Q: The target is a bacterial response regulator transcription factor, possibly a single domain of it: LLLPIAAKSALEAVVAGSQSRVVCVVDDDAAVRDSMRVLLESHGLRVREYASARAFLGDTLNENADCLLLDHHMPEMNGLELLEILRSRKVATAAIVITGRSDNTLRARAIRAGALACLDKPVDEDELFHSIDKAFSQAGH

The starting binder is a nanobody, numbered sequentially: DVQLVESGGGLVQPGGSLRLSCAASESISSLRSLAWYRQGPGEQRELVAVIITGMAPMYADSVKGRFTISRDNAKNMVYLLMSNLRPEDTAVYYCNRLVSEPWGQGTQVTVSS

A model of the two together, with the target as the first chain:
């Protein structure tokens, strides 16, 4: 799905006075991944997409991400496992874990592993962007 | 929680037209983004069309120029007008908010000669 760049998005980047922020989306469901990209781009953000945790780990460009959105329920390596690997490698990029099931145990584990937030599906747009804005603040942008 | 129920599917010949409807259980006026998805036989679900408040509608390349998404907030309805239908458009079609689960039952569109 190709989205036109809105004039508002270009103006928002100029107002910020810096490079466009980059959000990496890691989710094995192509429709959900496309949907998240569309939503994030509608807010003037640049998006990099990954269909698996292993694809993310294999991409050297992910070092420049300002925020990670990690779907938890992925085959082979789930979102929490990915986060734990990143933190063991001293990658401090702010991460938001997204899950389709409320589970206080998962939420607690995600926070202990260093997630900024753990959000439930269906994703509340206001809550999502509040968390993303918080991630950008911690990255010093 | 807003429940979205799809209808209007059916059997249609190639080149034909069909309008799908999506009825919401509550007001959709506050929902910024609404979308249609589809899942063909043996395929993964794909995003087909998106309507976001304040922005032009957006479409998958495979349907651009043939499909039109619209919303009627007063009637709590989302529509997908499909024209010049092709066998490849055969799928179960789903209406949902952007980045949402779970999925409804959908409505079947079958395009066959």
């Amino acid at each position: 799905l190709l989205l036109p760049i809105a004039a508002k998005s270009a103006l928002e980047a100029v107002v910020a006075g810096s490079q466009s922020r980059v959000v990496c989306v890691v989710d094995d469901d192509a429709a959900v991944r496309d949907s998240m990209r569309v939503l994030l781009e509608s807010h003037g953000l640049r998006v990099r997409e990954y269909a698996s945790a292993r694809a993310f780990l294999g991409d050297t460009l992910n070092e420049n991400a300002d925020c990670l959105l990690l779907d938890h329920h992925m085959p082979e390596m789930n979102g929490l496992e990915l986060l734990e690997i990143l933190r063991s490698r001293k990658v401090a990029t702010a991460a938001i874990v997204i899950t389709g099931r409320s589970d206080n145990t998962l939420r607690a584990r995600a926070i202990r592993a260093g997630a900024l937030a753990c959000l439930d599906k269906p994703v509340d747009e206001d809550e999502l962007f509040h968390s993303i804005d918080k991630a950008f603040s911690q990255a010093g942008h | 929680d807003v429940q979205l129920v799809e209808s209007g599917g059916g059997l249609v010949q190639p080149g034909g037209s069909l309008r799908l409807s999506c009825a919401a259980s509550e007001s959709i006026s506050s929902l910024r983004s609404l979308a249609w998805y589809r899942q063909g036989p043996g395929e993964q679900r794909e995003l087909v069309a998106v309507i976001i408040t304040g922005m032009a509608p957006m479409y998958a390349d495979s349907v651009k120029g043939r499909f039109t998404i619209s919303r009627d907030n007063a009637k709590n309805m989302v529509y997908l007008l499909m024209s010049n239908l092709r066998p490849e458009d055969t799928a179960v079609y789903y209406c949902n908010r952007l980045v949402s689960e779970p999925w409804g039952q959908g409505t079947q569109v079958t395009v066959s000669s």

A: All structures and binding effects here are computed estimates, untested by experiment.

Q: The first trial is Val99→Leu in the binder's CDR3, where valine packs against target Ser35, Met36, Leu39 and Val123. Is the predicted binding stronger or weaker?

A: Stronger, so this becomes the current lead. Leucine keeps Ser35 and Met36 but leaves Leu39 and Val123, and binder Glu101 loses both a salt bridge to target Lys121 and an unfavorable approach to target Asp29. The longer side chain may fit the helix better, though the contacts alone don't explain the gain.

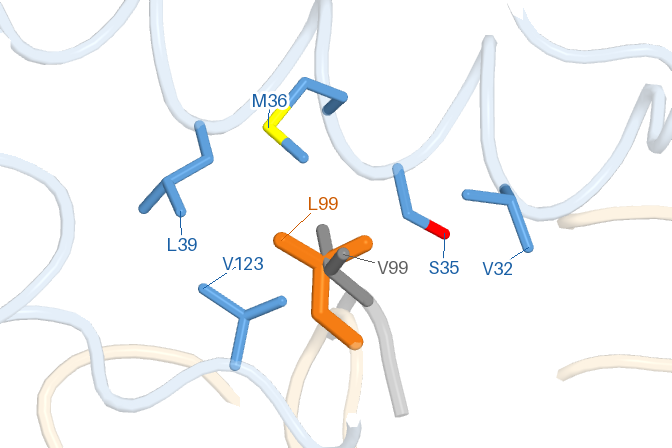
Val99→Leu near target Ser35, Met36, Leu39 and Val123, with the old side chain gray, the new one orange and target residues blue. Throughout, dashed lines are the polar contacts of just the one model drawn; the discussion ignores those that don't recur across predictions.

Q: Next is Leu99→Glu/Glu101→Trp, both in CDR3. Leu99 rests on target Ser35 and Met36, while Glu101 grazes Lys121 and Pro122. Is modeled binding worse or better?

A: Much worse, and no reliable binding arrangement emerges. Burying a carboxylate against methionine is probably costly, but the tryptophan could also contribute.

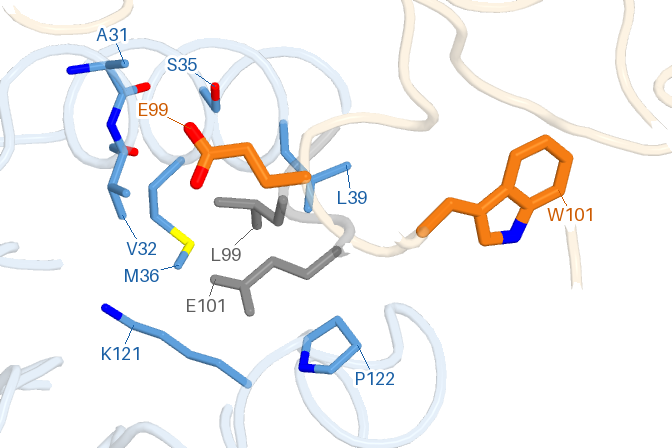
Leu99→Glu/Glu101→Trp laid onto the earlier pose, near target Ser35, Met36, Lys121 and Pro122.

Q: Does Leu99→Ala, at that same contact with target Ser35 and Met36, tend to improve or spoil predicted binding?

A: It spoils it badly, leaving the nanobody's placement uncertain. Alanine adds no charge, so the likely problem is that a methyl group cannot fill the space leucine occupies.

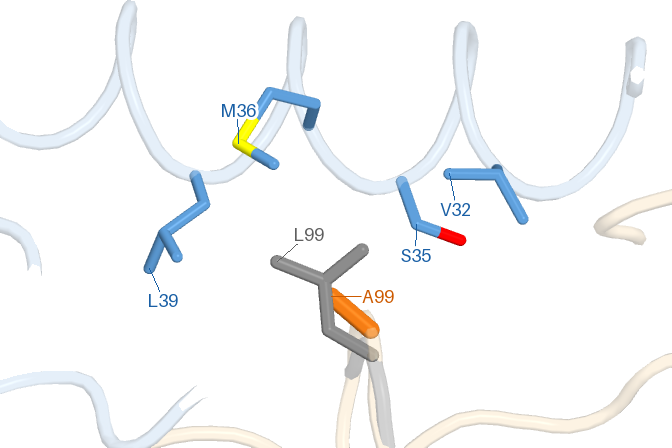
Leu99→Ala laid onto the earlier pose, near target Ser35 and Met36.

Q: Leu99→Ser/Glu101→Asp changes the Ser35 and Met36 contact along with the light touch on target Lys121 and Pro122. Is this expected to be a stronger or weaker binder than the current lead?

A: A far weaker one, with no dependable pose. Serine is small and polar, so lost hydrophobic packing is a plausible cause. The effect of the shorter acid at 101 cannot be separated out.

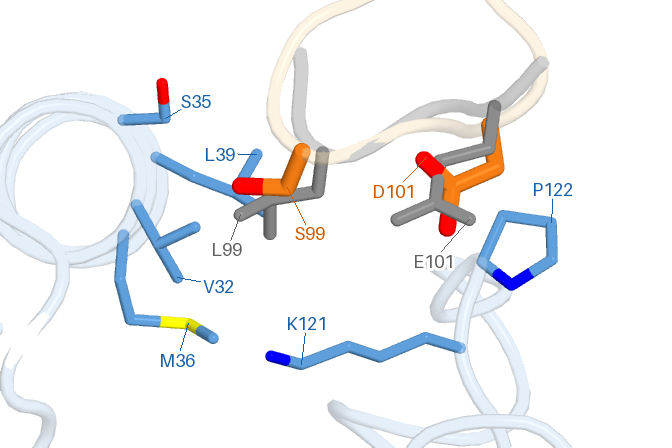
Leu99→Ser/Glu101→Asp laid onto the earlier pose, near target Ser35, Met36, Lys121 and Pro122.

Q: In CDR1, Arg32 hydrogen-bonds to target Ser42, including its backbone, and forms a salt bridge with Glu125. In CDR2, Val50 packs against target Val38. Is predicted binding worse or better with Arg32→His/Val50→Ala?

A: Considerably worse. Histidine lies against target His43 and Glu125 without arginine's polar bonds, and alanine scarcely reaches Val38. Binder Ile52 and Leu99 pick up target Val38 and Leu39 respectively, apparently too little to compensate. Either substitution could be responsible.

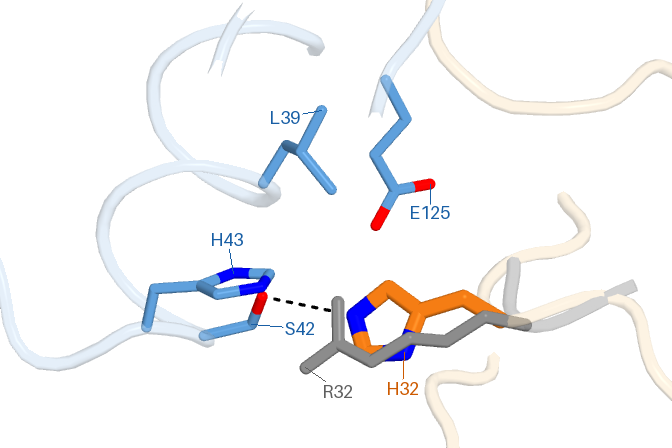
Arg32→His near target Ser42, His43 and Glu125.

Q: CDR3's Leu98 sits against target Ser35 and Leu39, and Leu99 against Ser35 and Met36. Does Leu98→Glu/Leu99→Glu improve or spoil binding in the model?

A: It spoils it severely, and the complex has no trustworthy geometry. Adjacent negative charges would have to shed water against a largely nonpolar helix face, which probably disfavors docking.

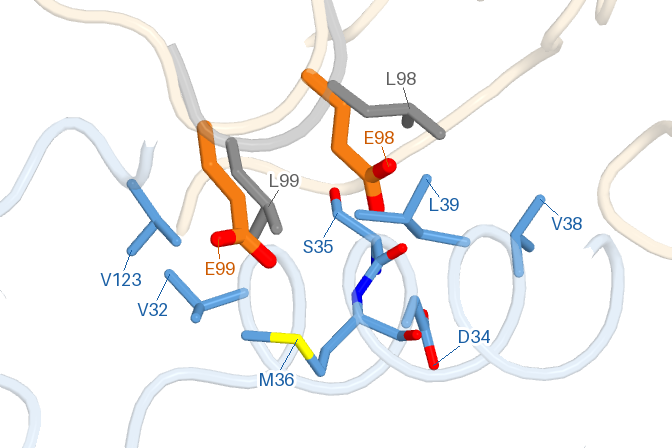
Leu98→Glu/Leu99→Glu laid onto the earlier pose, near target Ser35, Met36 and Leu39.

Q: Arg32→Thr/Val50→Met replaces the arginine bonded to target Ser42 and Glu125 and the valine on Val38. Which describes the prediction, stronger or weaker?

A: Much weaker. Threonine hydrogen-bonds to Glu125, and methionine covers target Ser35 and Val38. The nanobody shifts, bringing its Ile52 onto target Leu39 and its Leu99 off Ser35. Threonine's short reach or methionine's extra length could each disturb the fit.

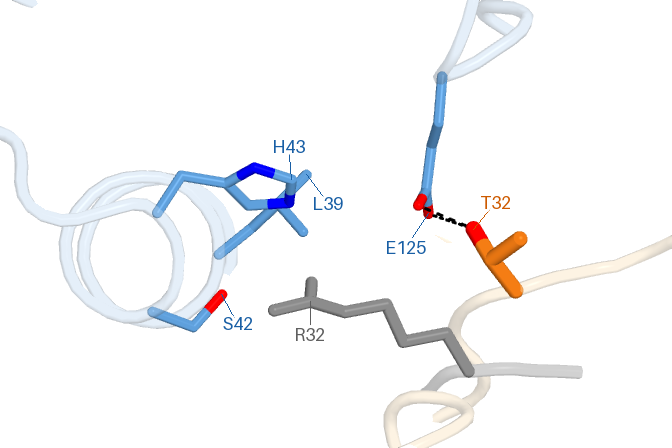
Arg32→Thr near target Ser42, His43 and Glu125.

Q: Ser33 in CDR1 has no consistent contact with the target. Is computed binding worse or better with Ser33→Asn?

A: Better, and the substitution joins Leu99 in the current lead. Asparagine just brushes target Leu39 and Glu125. A slightly longer polar group may suit this boundary between nonpolar and charged surface, but such faint contacts leave the reason uncertain.

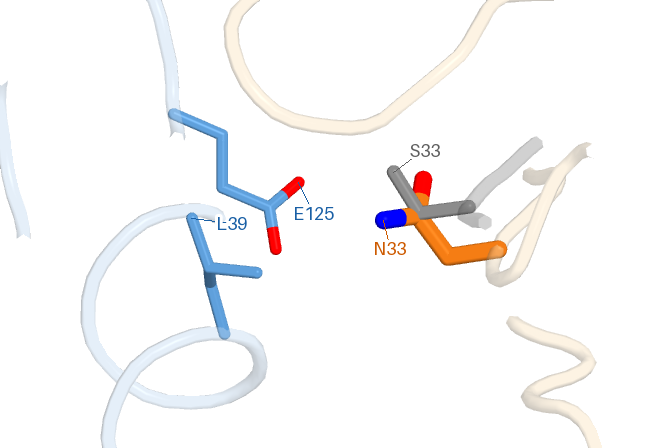
Ser33→Asn near target Leu39 and Glu125.

Q: Ala56 in CDR2 makes no lasting target contact, and Ser100 in CDR3 only skims target Pro122. Does Ala56→Thr/Ser100→Ala tend to improve or spoil predicted binding?

A: It improves it, and both substitutions enter the current lead. Threonine still makes no lasting contact, and alanine skims Pro122 as serine does. The contacts offer no explanation, and neither change can be credited alone.

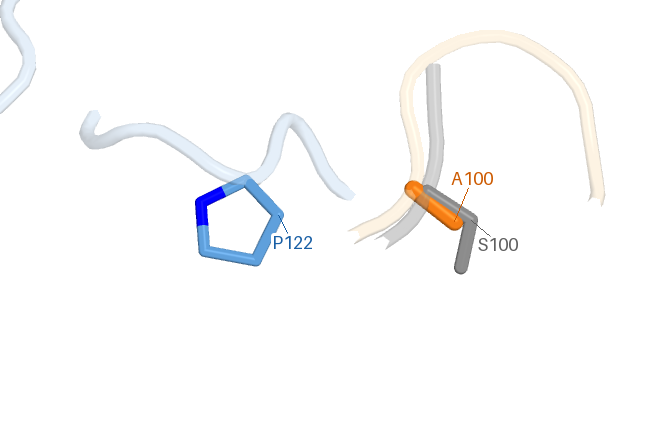
Ser100→Ala near target Pro122.

Q: In the current lead, Arg32 hydrogen-bonds to target His43 and to Ser42, backbone included. Is Arg32→Ser modeled as a stronger or weaker binder?

A: A substantially weaker one. Serine loses those bonds and makes only glancing contact with target Glu125. This trial isolates position 32, and it suggests that arginine's long reach and hydrogen-bond donors secure this end of the helix.

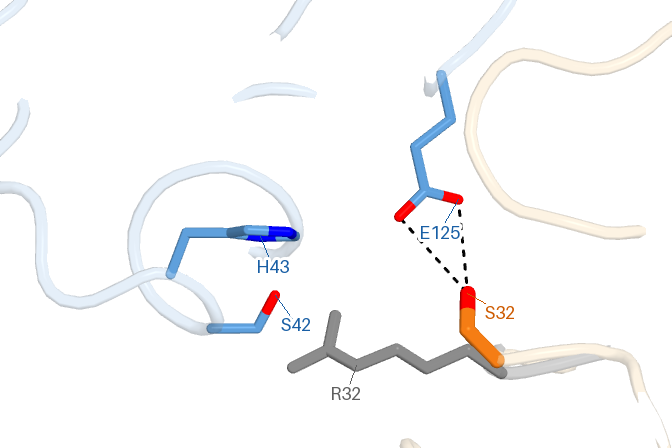
Arg32→Ser near target Ser42, His43 and Glu125.

Q: Is binding expected to be worse or better with Leu99→Tyr, where leucine meets target Ser35 and Met36?

A: Far worse, with no convincing placement on the target. A rigid ring tipped with a hydroxyl probably fits poorly where a compact, branched side chain sits well.

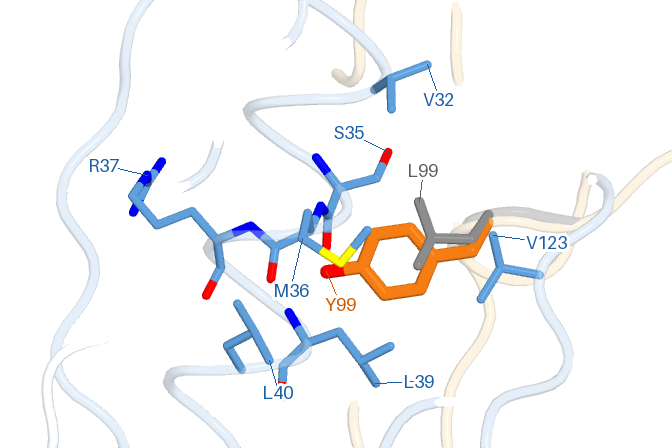
Leu99→Tyr laid onto the earlier pose, near target Ser35, Met36 and Leu39.

Q: Does Leu99→Lys, also facing target Ser35 and Met36, improve or spoil the binding prediction?

A: It spoils it markedly, and the binding mode is unresolved. Lysine has a hydrocarbon stem, but it lacks leucine's branching and would likely carry its charged tip into nonpolar surroundings.

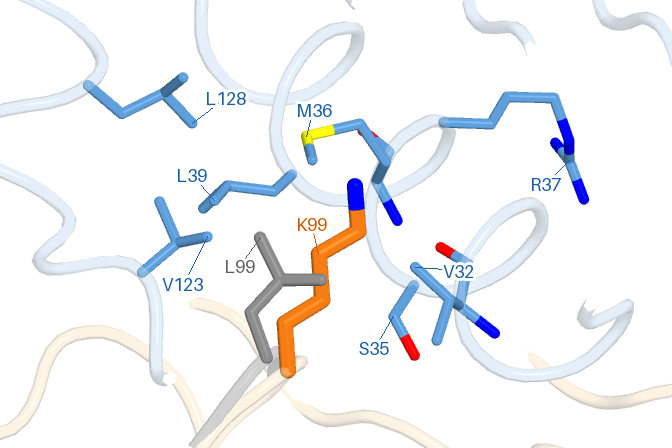
Leu99→Lys laid onto the earlier pose, near target Ser35, Met36 and Val123.

Q: Arg32→Trp/Asn33→Tyr changes the arginine bonded to target Ser42 and His43, and the asparagine brushing Leu39 and Glu125. Is the predicted binder stronger or weaker?

A: Far weaker. Tryptophan lies against target Leu39, Asp124 and Glu125 and hydrogen-bonds to the Val123 backbone, while tyrosine packs on target Ser35 and bonds to its backbone. The pose moves: binder Leu47, Ile52 and Arg97 gain contacts, but Val50 leaves target Val38, and Leu98 leaves Val38 and Leu39. The rings seem to make their contacts at the expense of the central packing.

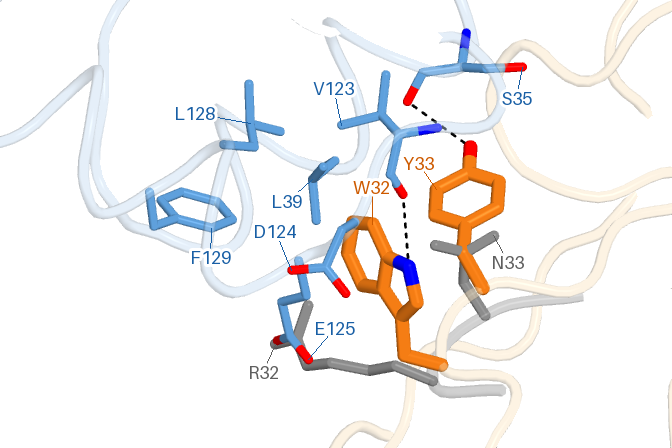
Arg32→Trp/Asn33→Tyr with the old binder laid onto the new pose, near target Ser35, Leu39, Val123, Asp124 and Glu125.

Q: Is modeled binding worse or better with Asn33→Leu, given asparagine's light contact with target Leu39 and Glu125?

A: Much worse. Leucine only grazes those residues and Ser42. Binder Arg32 gains a salt bridge to Glu125 but loses its bond to the Ser42 backbone, and Leu99 picks up target Val32. Since serine and asparagine both fare better, position 33 may need polarity, perhaps to help orient the neighboring arginine.

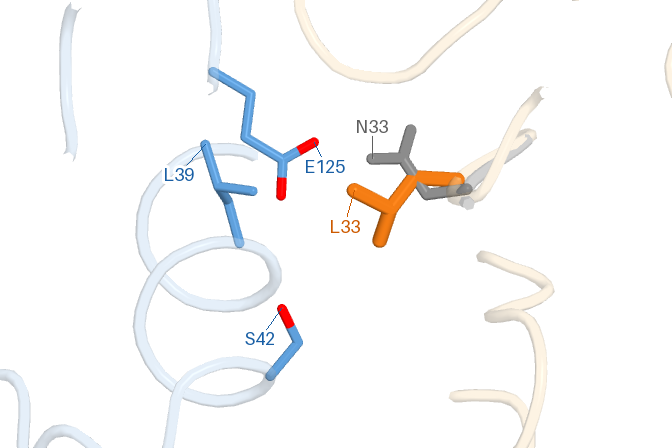
Asn33→Leu near target Leu39, Ser42 and Glu125.

Q: Leu99 contacts target Ser35 and Met36, and Glu101 now packs against Pro122. Does Leu99→Arg/Glu101→Trp tend to improve or spoil computed binding?

A: It spoils it heavily, and no credible pose appears. Arginine probably shares lysine's difficulty at 99, while the tryptophan's own effect remains unknown.

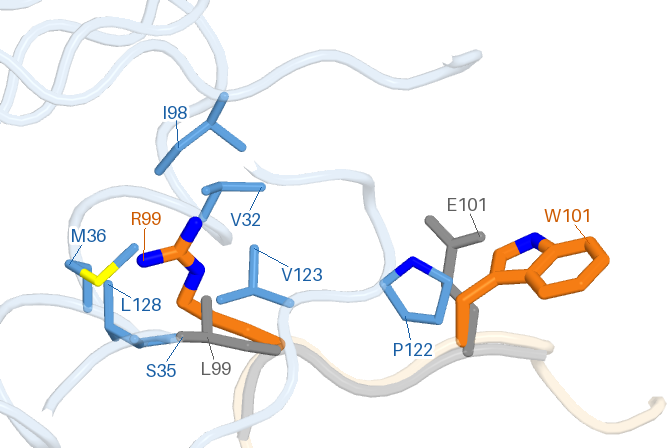
Leu99→Arg/Glu101→Trp laid onto the earlier pose, near target Ser35, Met36 and Pro122.

Q: With Leu99→Trp at the contact with target Ser35 and Met36, is predicted binding stronger or weaker than the current lead's?

A: Considerably weaker. Tryptophan reaches target Val32, Met36, Ile98, Val123 and Leu128, but gives up Ser35, and binder Glu101 comes off target Pro122. The bulky ring may displace CDR3, so touching more hydrophobic surface need not mean a better fit.

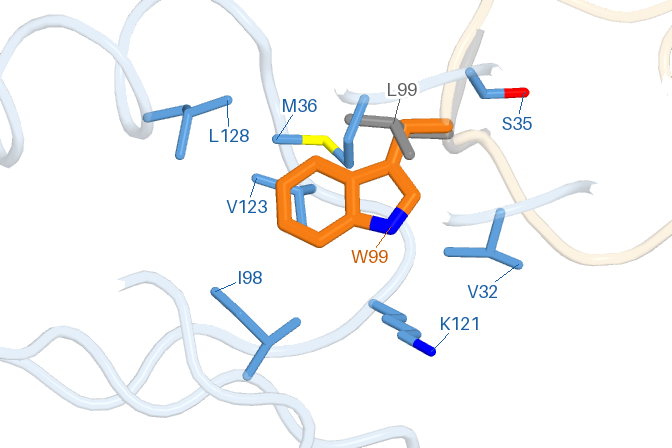
Leu99→Trp with the old binder laid onto the new pose, near target Val32, Met36, Ile98, Val123 and Leu128.

Q: Which design comes out best overall?

A: The one carrying Ser33→Asn/Ala56→Thr/Val99→Leu/Ser100→Ala, which has a confidently modeled interface and is predicted to bind far better than the start: DVQLVESGGGLVQPGGSLRLSCAASESISSLRNLAWYRQGPGEQRELVAVIITGMTPMYADSVKGRFTISRDNAKNMVYLLMSNLRPEDTAVYYCNRLLAEPWGQGTQVTVSS

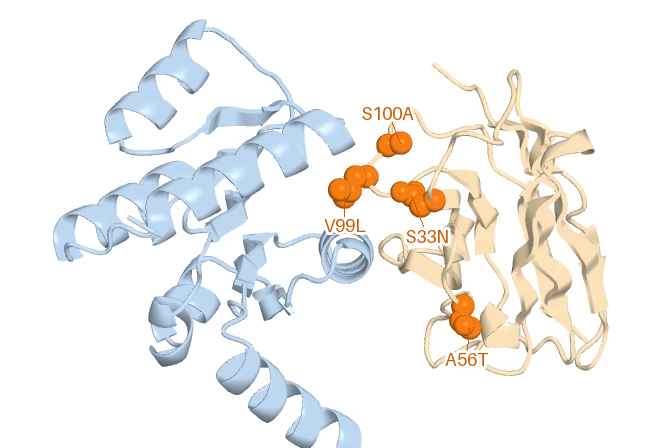
The whole final complex, with the target pale blue, the binder pale orange and side chains that differ from the start as orange spheres.

Q: What does this target want from a binder?

A: The predictions favor medium-sized aliphatic side chains along the target helix bearing Ser35, Met36, Val38 and Leu39. Binder Leu98 and Leu99 cover this face, with Val50 and Met58 also on Val38. Leucine is the best residue tried at 99, ahead of valine, while Leu98 and Val50 are only changed alongside other positions, so their individual importance is less certain.

Around that core, the models favor Arg32 for hydrogen bonds to target Ser42 and His43, a modest polar residue such as asparagine at 33, and Thr56 with Ala100 as a pair. Other binder residues complete the modeled interface: Tyr37 on target Ala31 and Ser35, Leu47 on Asp34, Ile52 and Met55 on Ser42, and Glu101 on Pro122.

The predictions argue against tiny, charged or aromatic side chains at 99, replacing Arg32, leucine at 33, and bulky additions that gain contacts while pulling the binder's hydrophobic residues off the helix.